# A nanobody against tRNA 2-thiouridine synthesizing protein A

The surface this nanobody covers has three parts: a strand at the target's N-terminus, one face of a helix, and a loop region later in the chain. The target is tRNA 2-thiouridine synthesizing protein A from an unclassified Promicromonospora, possibly a single domain of it. All structures and outcomes here are computer predictions, not laboratory measurements.

Target sequence: MSDTLVDARGLRCPLPVIRLATAAKGLPAGAELTVLSTDPAAKLDVPAWCRMRGHEHVGTREHHAEAGDGAWEGRDGWAVTVRLN

Starting nanobody: QVQLVETGGGLVQAGGSLRLSCVASGGFDSIDKIGWFRQAPGKERDFVAGIDLTSDKTYYQDSVKGRFTISRDNAKNTVYLQMNSLKPEDTAVYYCKARSPDPVYPWVSSWVWGRGTLVTVSS

This is the structural model for those sequences.
Amino acid sequence: MSDTLVDARGLRCPLPVIRLATAAKGLPAGAELTVLSTDPAAKLDVPAWCRMRGHEHVGTREHHAEAGDGAWEGRDGWAVTVRLN
Amino acid sequence: QVQLVETGGGLVQAGGSLRLSCVASGGFDSIDKIGWFRQAPGKERDFVAGIDLTSDKTYYQDSVKGRFTISRDNAKNTVYLQMNSLKPEDTAVYYCKARSPDPVYPWVSSWVWGRGTLVTVSS
């Protein structure tokens, strides 16, 4: 099972939602996307976008960058998962 | 869609060796990173080793450096984890994970996990 990841870490409102909306255009109903953000506004803005568009907010969690040499890691942040309708 | 299957797990005595294989199907050419993670009972998945397929650069968690080696065989669409000098603390389910970047938007990617293979190291 694969998940689409939209990396918006380091960006401020409204850019995380803009990136999410851009990625969503090419995906069918039922697809799940996860947005990574460092701006805490995304925790509220992404669910609001889901309500406006009729999508489902699946959940929000803290995102901890994978440990190791750093080449596999971005930054810590928030991970907000949606499902398109 | 990329699918990953791990093989090579099993029971081995401390000090022994195992080689794990991660076979990718349905799009190996689109993958730019493959890595190994492990999950011990009651713990979260933890990074073990990774390879960047575009540069051949390899990455290791400190606790496995010098004991584990990640490698690849492009002809077989396979990434290997050679595990030497195994310790009971290495007991875990080992998963491979692959990243496929979107061809149009570089901030978009697909990530896929394998089903896992159990490694048990007895003392």
């Amino acid at each position: 099972m694969s998940d689409t990841l939209v990396d918006a870490r380091g960006l401020r409102c409204p850019l995380p939602v803009i990136r999410l909306a851009t990625a969503a255009k090419g995906l069918p109903a039922g697809a799940e996307l996860t947005v990574l953000s460092t701006d805490p506004a995304a925790k509220l803005d992404v669910p609001a976008w889901c309500r406006m568009r009729g999508h489902e907010h699946v959940g929000t969690r803290e995102h901890h960058a994978e440990a190791g040499d750093g080449a596999w890691e971005g930054r810590d942040g928030w991970a907000v998962t949606v499902r398109l309708n | 869609q990329v699918q990953l299957v791990e093989t090579g797990g099993g029971l081995v005595q401390a000090g022994g060796s195992l080689r794990l294989s991660c076979v990718a199907s349905g799009g190996f050419d689109s993958i730019d990173k493959i890595g190994w993670f492990r999950q011990a009972p009651g713990k979260e998945r933890d990074f073990v080793a990774g390879i960047d397929l575009t540069s051949d650069k390899t990455y290791y968690q400190d606790s496995v450096k010098g004991r584990f080696t990640i490698s690849r065989d492009n002809a077989k669409n396979t990434v290997y984890l050679q595990m030497n000098s195994l310790k009971p603390e290495d007991t875990a389910v080992y998963y491979c994970k692959a990243r496929s970047p979107d061809p149009v938007y570089p901030w978009v990617s697909s990530w896929v996990w394998g089903r896992g293979t159990l490694v048990t190291v007895s003392s």

Numbering is sequential along each chain, not by an antibody scheme. At the start, the binder's CDR3 loop pairs with the strand, forming backbone hydrogen bonds from Trp107, Ser109 and Trp111 to the target's Asp7, Leu5 and Asp3, respectively. Binder Tyr105 rests on helix residue Thr22, while binder Lys33, Phe37, Phe47, Tyr59 and Trp111 surround the target's Trp72.

Each round alters the running best, initially the starting nanobody, and is compared with it.

## 1. Positions 50 and 58

Substituting glycine 50 to glutamate and threonine 58 to isoleucine lowers predicted affinity. Glu50, in CDR2, only grazes the target's Ala67 and Gly68, and position 58 makes no lasting contact. The binder shifts, and its Lys33, Phe37 and Phe47 leave the target's Trp72. An added negative charge may be unwelcome near this acidic loop.

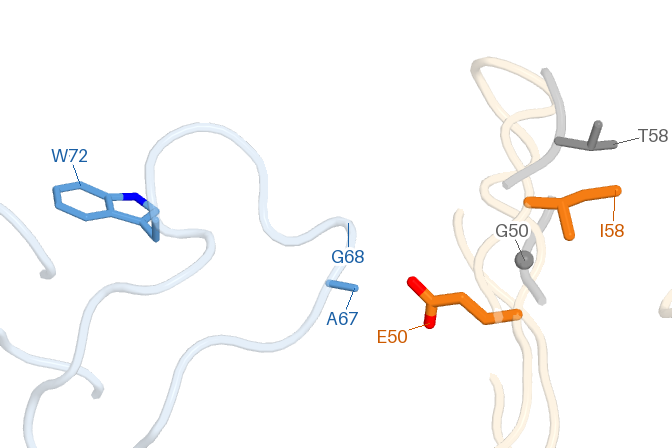
Glycine 50 to glutamate and threonine 58 to isoleucine near target Ala67, Gly68 and Trp72, with old side chains gray, new ones orange and target residues blue. Throughout, dashed lines are the polar contacts of just the one model drawn; the discussion ignores those that don't recur across predictions.

## 2. Positions 105 and 111

With tyrosine 105 to serine and tryptophan 111 to lysine, the design is expected to be a weaker binder. Ser105 no longer reaches the target's Thr22. Lys111 keeps the backbone bond to target Asp3 but gives up packing against Leu5 and Trp72. Removing two aromatic rings plausibly leaves too little surface buried.

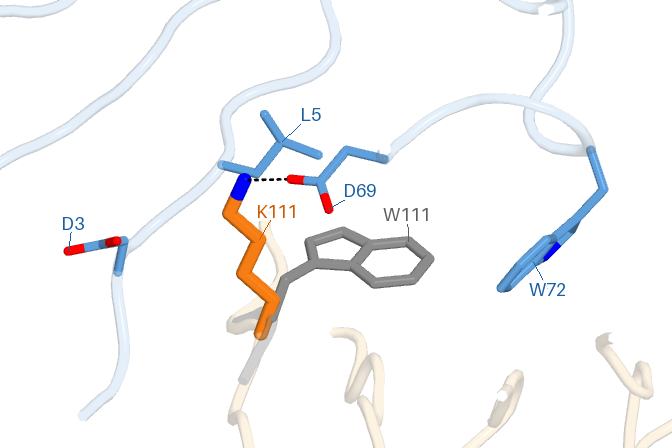
Tryptophan 111 to lysine, with target Asp3, Leu5, Asp69 and Trp72.

## 3. Positions 110 and 111

Serine 110 to aspartate and tryptophan 111 to phenylalanine give much lower predicted affinity. No reliable bound arrangement emerges, so explanations are tentative. Aspartate may be repelled by the target's Asp3, and phenylalanine may cover its Leu5 and Trp72 less well.

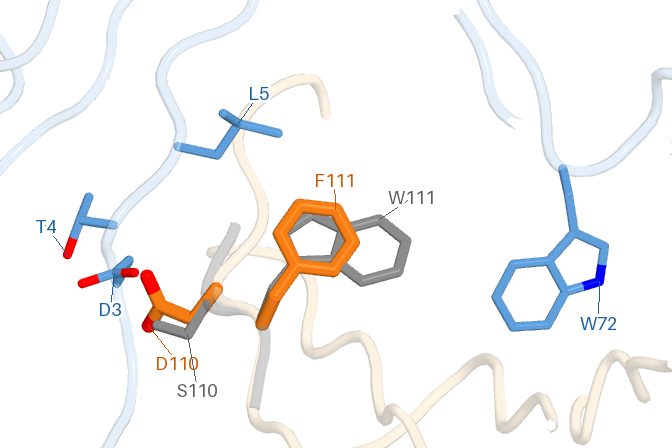
Serine 110 to aspartate and tryptophan 111 to phenylalanine, overlaid on the earlier pose beside target Asp3, Thr4, Leu5 and Trp72.

## 4. Positions 35 and 109

The variant with glycine 35 to proline and serine 109 to aspartate is expected to be a far weaker binder. Its placement is uncertain. Proline could distort the nanobody's own sheet at the end of CDR1, while aspartate would put a charge against the target's nonpolar Leu5.

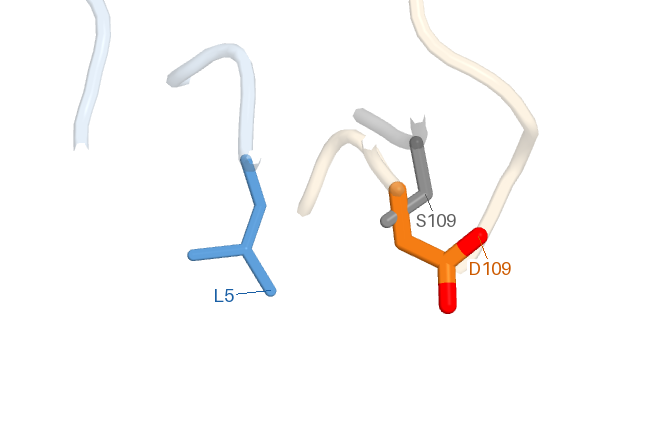
Serine 109 to aspartate, overlaid on the earlier pose beside target Leu5.

## 5. Positions 104 and 109

After valine 104 to isoleucine and serine 109 to arginine, predicted affinity is again much lower, with no dependable model of the complex. Binder Val104 has no lasting contact to lose, so suspicion falls on the arginine. Charge of either sign may fit poorly beside target Leu5, though neither is tested alone.

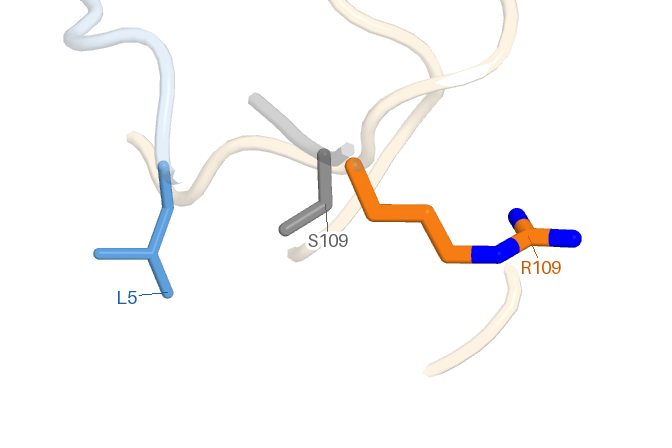
Serine 109 to arginine, overlaid on the earlier pose beside target Leu5.

## 6. Positions 33 and 59

Lysine 33 to methionine with tyrosine 59 to isoleucine sharply reduces predicted affinity. Both original residues, from CDR1 and CDR2, lie against the target's Trp72. Changing them together may dismantle that patch, but the variant's position is too uncertain to tell.

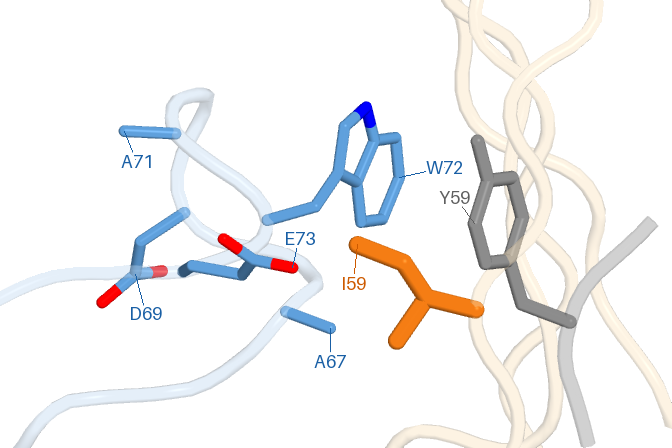
Tyrosine 59 to isoleucine, with target Ala67, Asp69, Ala71, Trp72 and Glu73.

## 7. Positions 105, 108 and 110

Tyrosine 105 to phenylalanine, valine 108 to alanine and serine 110 to proline yield what is expected to be a much weaker binder. No convincing complex forms in the model. Proline lacks a backbone NH and could disrupt the stretch of CDR3 that pairs with the target strand, although the other substitutions may contribute.

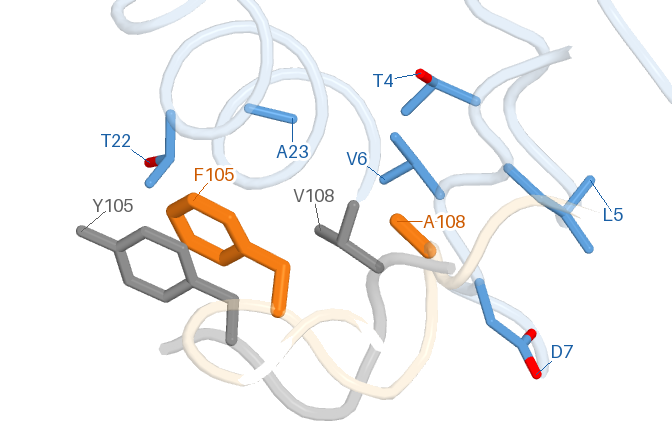
Tyrosine 105 to phenylalanine and valine 108 to alanine, overlaid on the earlier pose beside target Thr4 to Asp7, Thr22 and Ala23.

## 8. Positions 107 and 108

Predicted affinity is far lower with tryptophan 107 to methionine and valine 108 to isoleucine. The variant cannot be placed reliably. In the running best, the tryptophan bridges strand and helix, lying against target Val6, Asp7 and Arg19. A slim, flexible methionine may be a poor replacement for that broad ring.

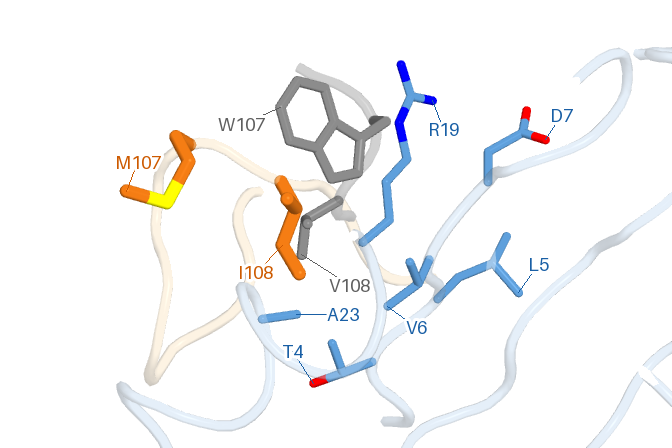
Tryptophan 107 to methionine and valine 108 to isoleucine, overlaid on the earlier pose beside target Thr4 to Asp7, Arg19 and Ala23.

## 9. Positions 105 and 109

With tyrosine 105 to histidine and serine 109 to tyrosine, the design is expected to be a stronger binder, and it becomes the running best. His105 preserves the contact with target Thr22. Tyr109 keeps the backbone bond to target Leu5, adds packing against Leu5 and Asp7, and hydrogen-bonds to Arg9. A neutral ring covering the strand plausibly explains the gain, even though binder Trp111 lets go of target Asp3 and Leu5 and picks up Glu73.

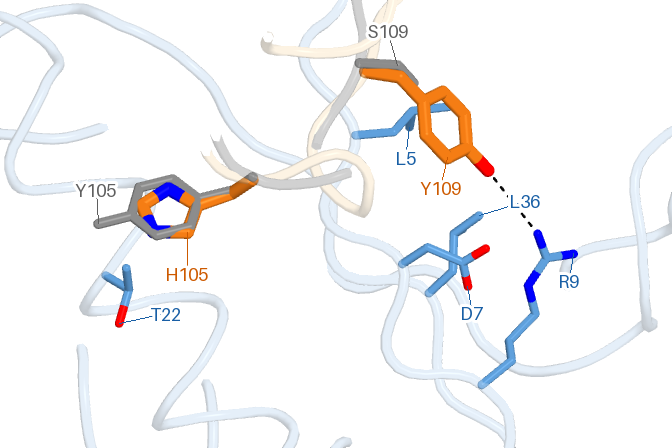
Tyrosine 105 to histidine and serine 109 to tyrosine, with target Leu5, Asp7, Arg9, Thr22 and Leu36.

## 10. Positions 50 and 110

Glycine 50 to serine and serine 110 to tyrosine leave predicted affinity much lower. Ser50 finds no stable partner. Tyr110 settles against target Thr4, and binder Trp111 returns to the strand, but the binder's Phe37, Tyr59 and Tyr109 lose contacts with target Glu66, Trp72 and Arg9, respectively. This mixed exchange does not readily explain so large a drop.

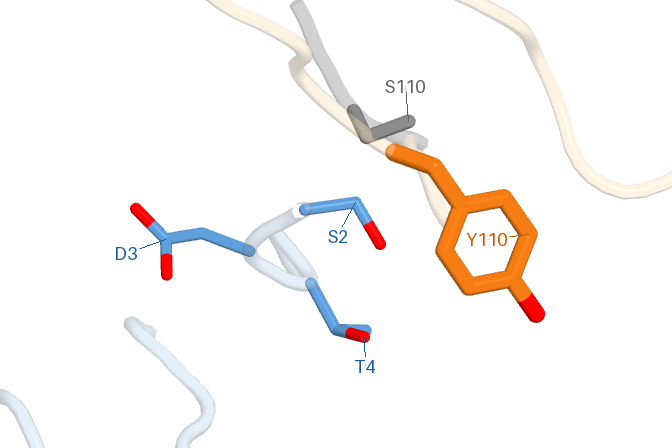
Serine 110 to tyrosine, with target Ser2, Asp3 and Thr4.

## 11. Positions 50, 110 and 111

Together, glycine 50 to lysine, serine 110 to isoleucine and tryptophan 111 to glutamine raise predicted affinity, and all three are carried forward. The binder shifts, its Lys33 trading target Trp72 for the backbone of Gly68. Lys50 forms a salt bridge with target Glu66, hydrogen-bonds to the Ala67 backbone and lies against Gly68. Gln111 bonds to target Asp3 through both backbone and side chain and rests on Leu5, while Ile110 only skims the strand.

A positive charge and a hydrogen-bond donor now face acidic partners. Either could account for the improvement.

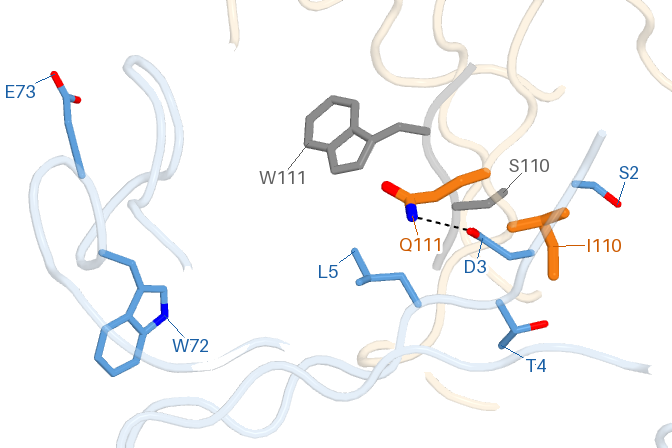
Serine 110 to isoleucine and tryptophan 111 to glutamine, with target Ser2 to Leu5, Trp72 and Glu73.

## 12. Positions 107 and 111

Tryptophan 107 to phenylalanine and glutamine 111 to tryptophan are expected to make a far weaker binder. Phe107 retains the same partners, target Val6, Asp7, Arg19 and Thr22, though its smaller ring may cover them less fully. Trp111 lacks glutamine's additional hydrogen bond to target Asp3, and binder Trp113 comes away from target Met1. These modest changes only partly explain the loss.

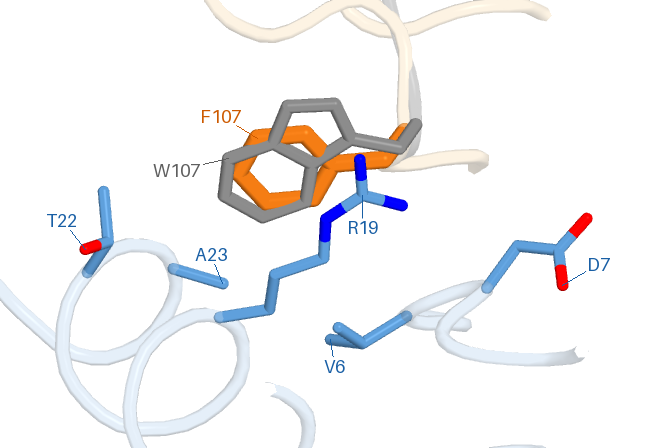
Tryptophan 107 to phenylalanine, with target Val6, Asp7, Arg19, Thr22 and Ala23.

## 13. Positions 97 and 100

Lysine 97 to leucine and serine 100 to valine bring higher predicted affinity and a new running best. Neither new CDR3 residue makes lasting contact with the target, so the effect is probably indirect, perhaps through the loop's shape. Binder Arg99 gains a salt bridge to target Glu66, and binder Trp113 a hydrogen bond to target Asp3, while binder Lys33 loses its bond to Gly68.

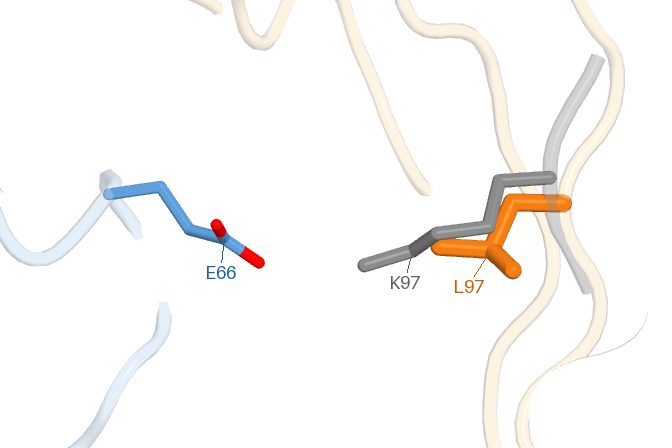
Lysine 97 to leucine, with target Glu66.

## 14. Positions 111 and 112

For glutamine 111 to serine and valine 112 to tyrosine, predicted affinity is lower. Ser111 keeps only the backbone bond to target Asp3, apparently too short for glutamine's additional hydrogen bond or its packing against Leu5. New contacts from binder Tyr112 to target Ser2 and binder Arg99 to target Leu5 do not seem to compensate.

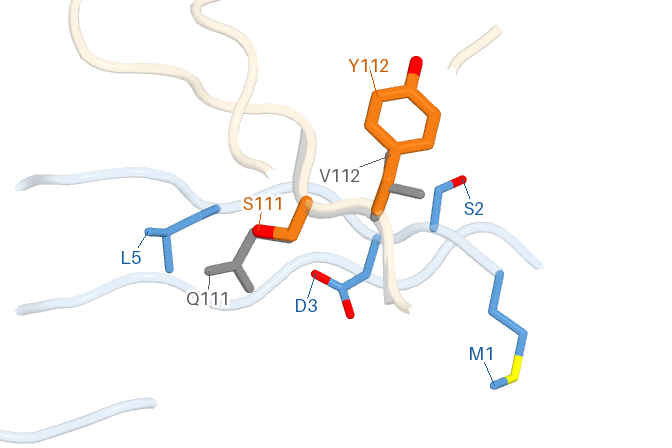
Glutamine 111 to serine and valine 112 to tyrosine, with target Met1, Ser2, Asp3 and Leu5.

## 15. Positions 59 and 112

A design carrying tyrosine 59 to glutamine and valine 112 to phenylalanine is expected to be a weaker binder. Phe112 reaches target Ser2, but Gln59 gives up the tyrosine's packing against target Ala67 and Gly68. The binder moves, and both its salt bridges to Glu66 break. The tyrosine may help hold the target loop in place.

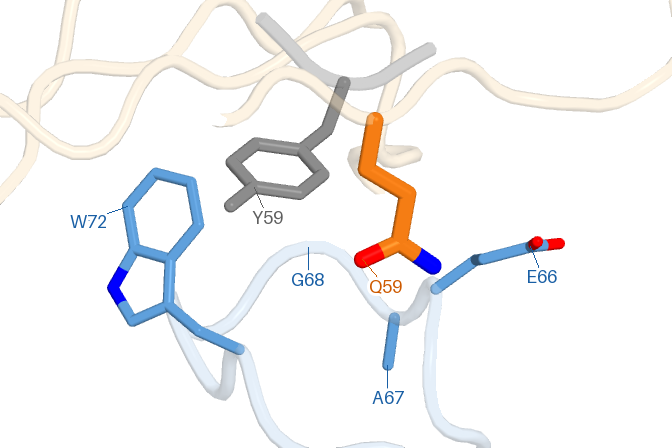
Tyrosine 59 to glutamine, with target Glu66, Ala67, Gly68 and Trp72.

## 16. Positions 99 and 105

Arginine 99 to glutamate and histidine 105 to isoleucine cause a steep fall in predicted affinity. The charge reversal removes a salt bridge and probably repels target Glu66, while Ile105 hardly reaches target Thr22. Binder Lys50 also loses its hydrogen bond to target Ala67, and binder Gln111 and Trp113 lose their side-chain bonds to Asp3.

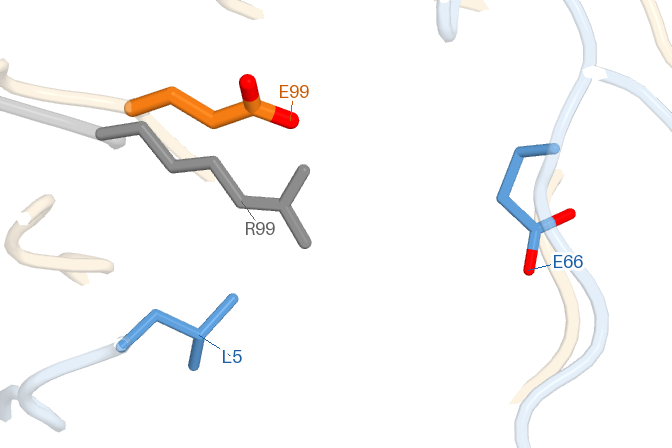
Arginine 99 to glutamate, with target Leu5 and Glu66.

## What the target wants

The best design is that of round 13, carrying Lys50, Leu97, Val100, His105, Tyr109, Ile110 and Gln111. Its interface is modelled with confidence, and its predicted affinity is far higher than the starting nanobody's.

Final nanobody: QVQLVETGGGLVQAGGSLRLSCVASGGFDSIDKIGWFRQAPGKERDFVAKIDLTSDKTYYQDSVKGRFTISRDNAKNTVYLQMNSLKPEDTAVYYCLARVPDPVHPWVYIQVWGRGTLVTVSS

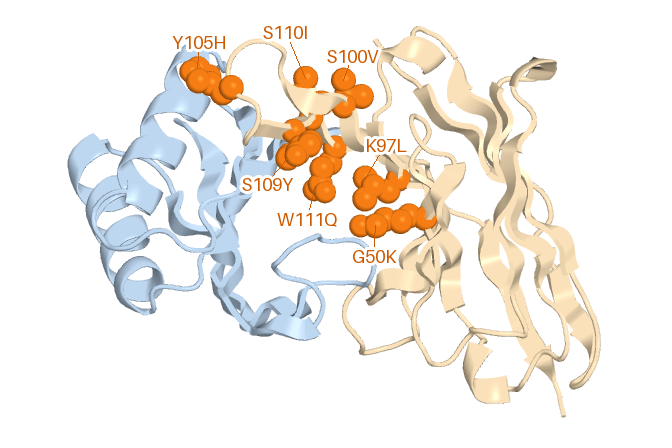
The final complex, with the target pale blue, the binder pale orange and side chains that differ from the start as orange spheres.

Along the target strand, the predictions favor backbone pairing from binder positions 107, 109, 111 and 113 to Asp7, Leu5, Asp3 and Met1. They favor a neutral aromatic at 109 over Leu5, and at 111 a glutamine long enough to cover Leu5 while bonding to Asp3. Toward the helix, they favor tryptophan at 107 and a ring such as histidine at 105 against Thr22. At the target loop, they favor binder Lys50 and Arg99 converging on Glu66, supported by binder Phe47, with Tyr59 against Ala67 and Gly68.

Since substitutions always come in groups, individual preferences remain inferences. The predictions argue against acidic residues at binder positions 50, 99 and 110, charge at 109, proline in the pairing stretch, and smaller side chains at 59 and 107.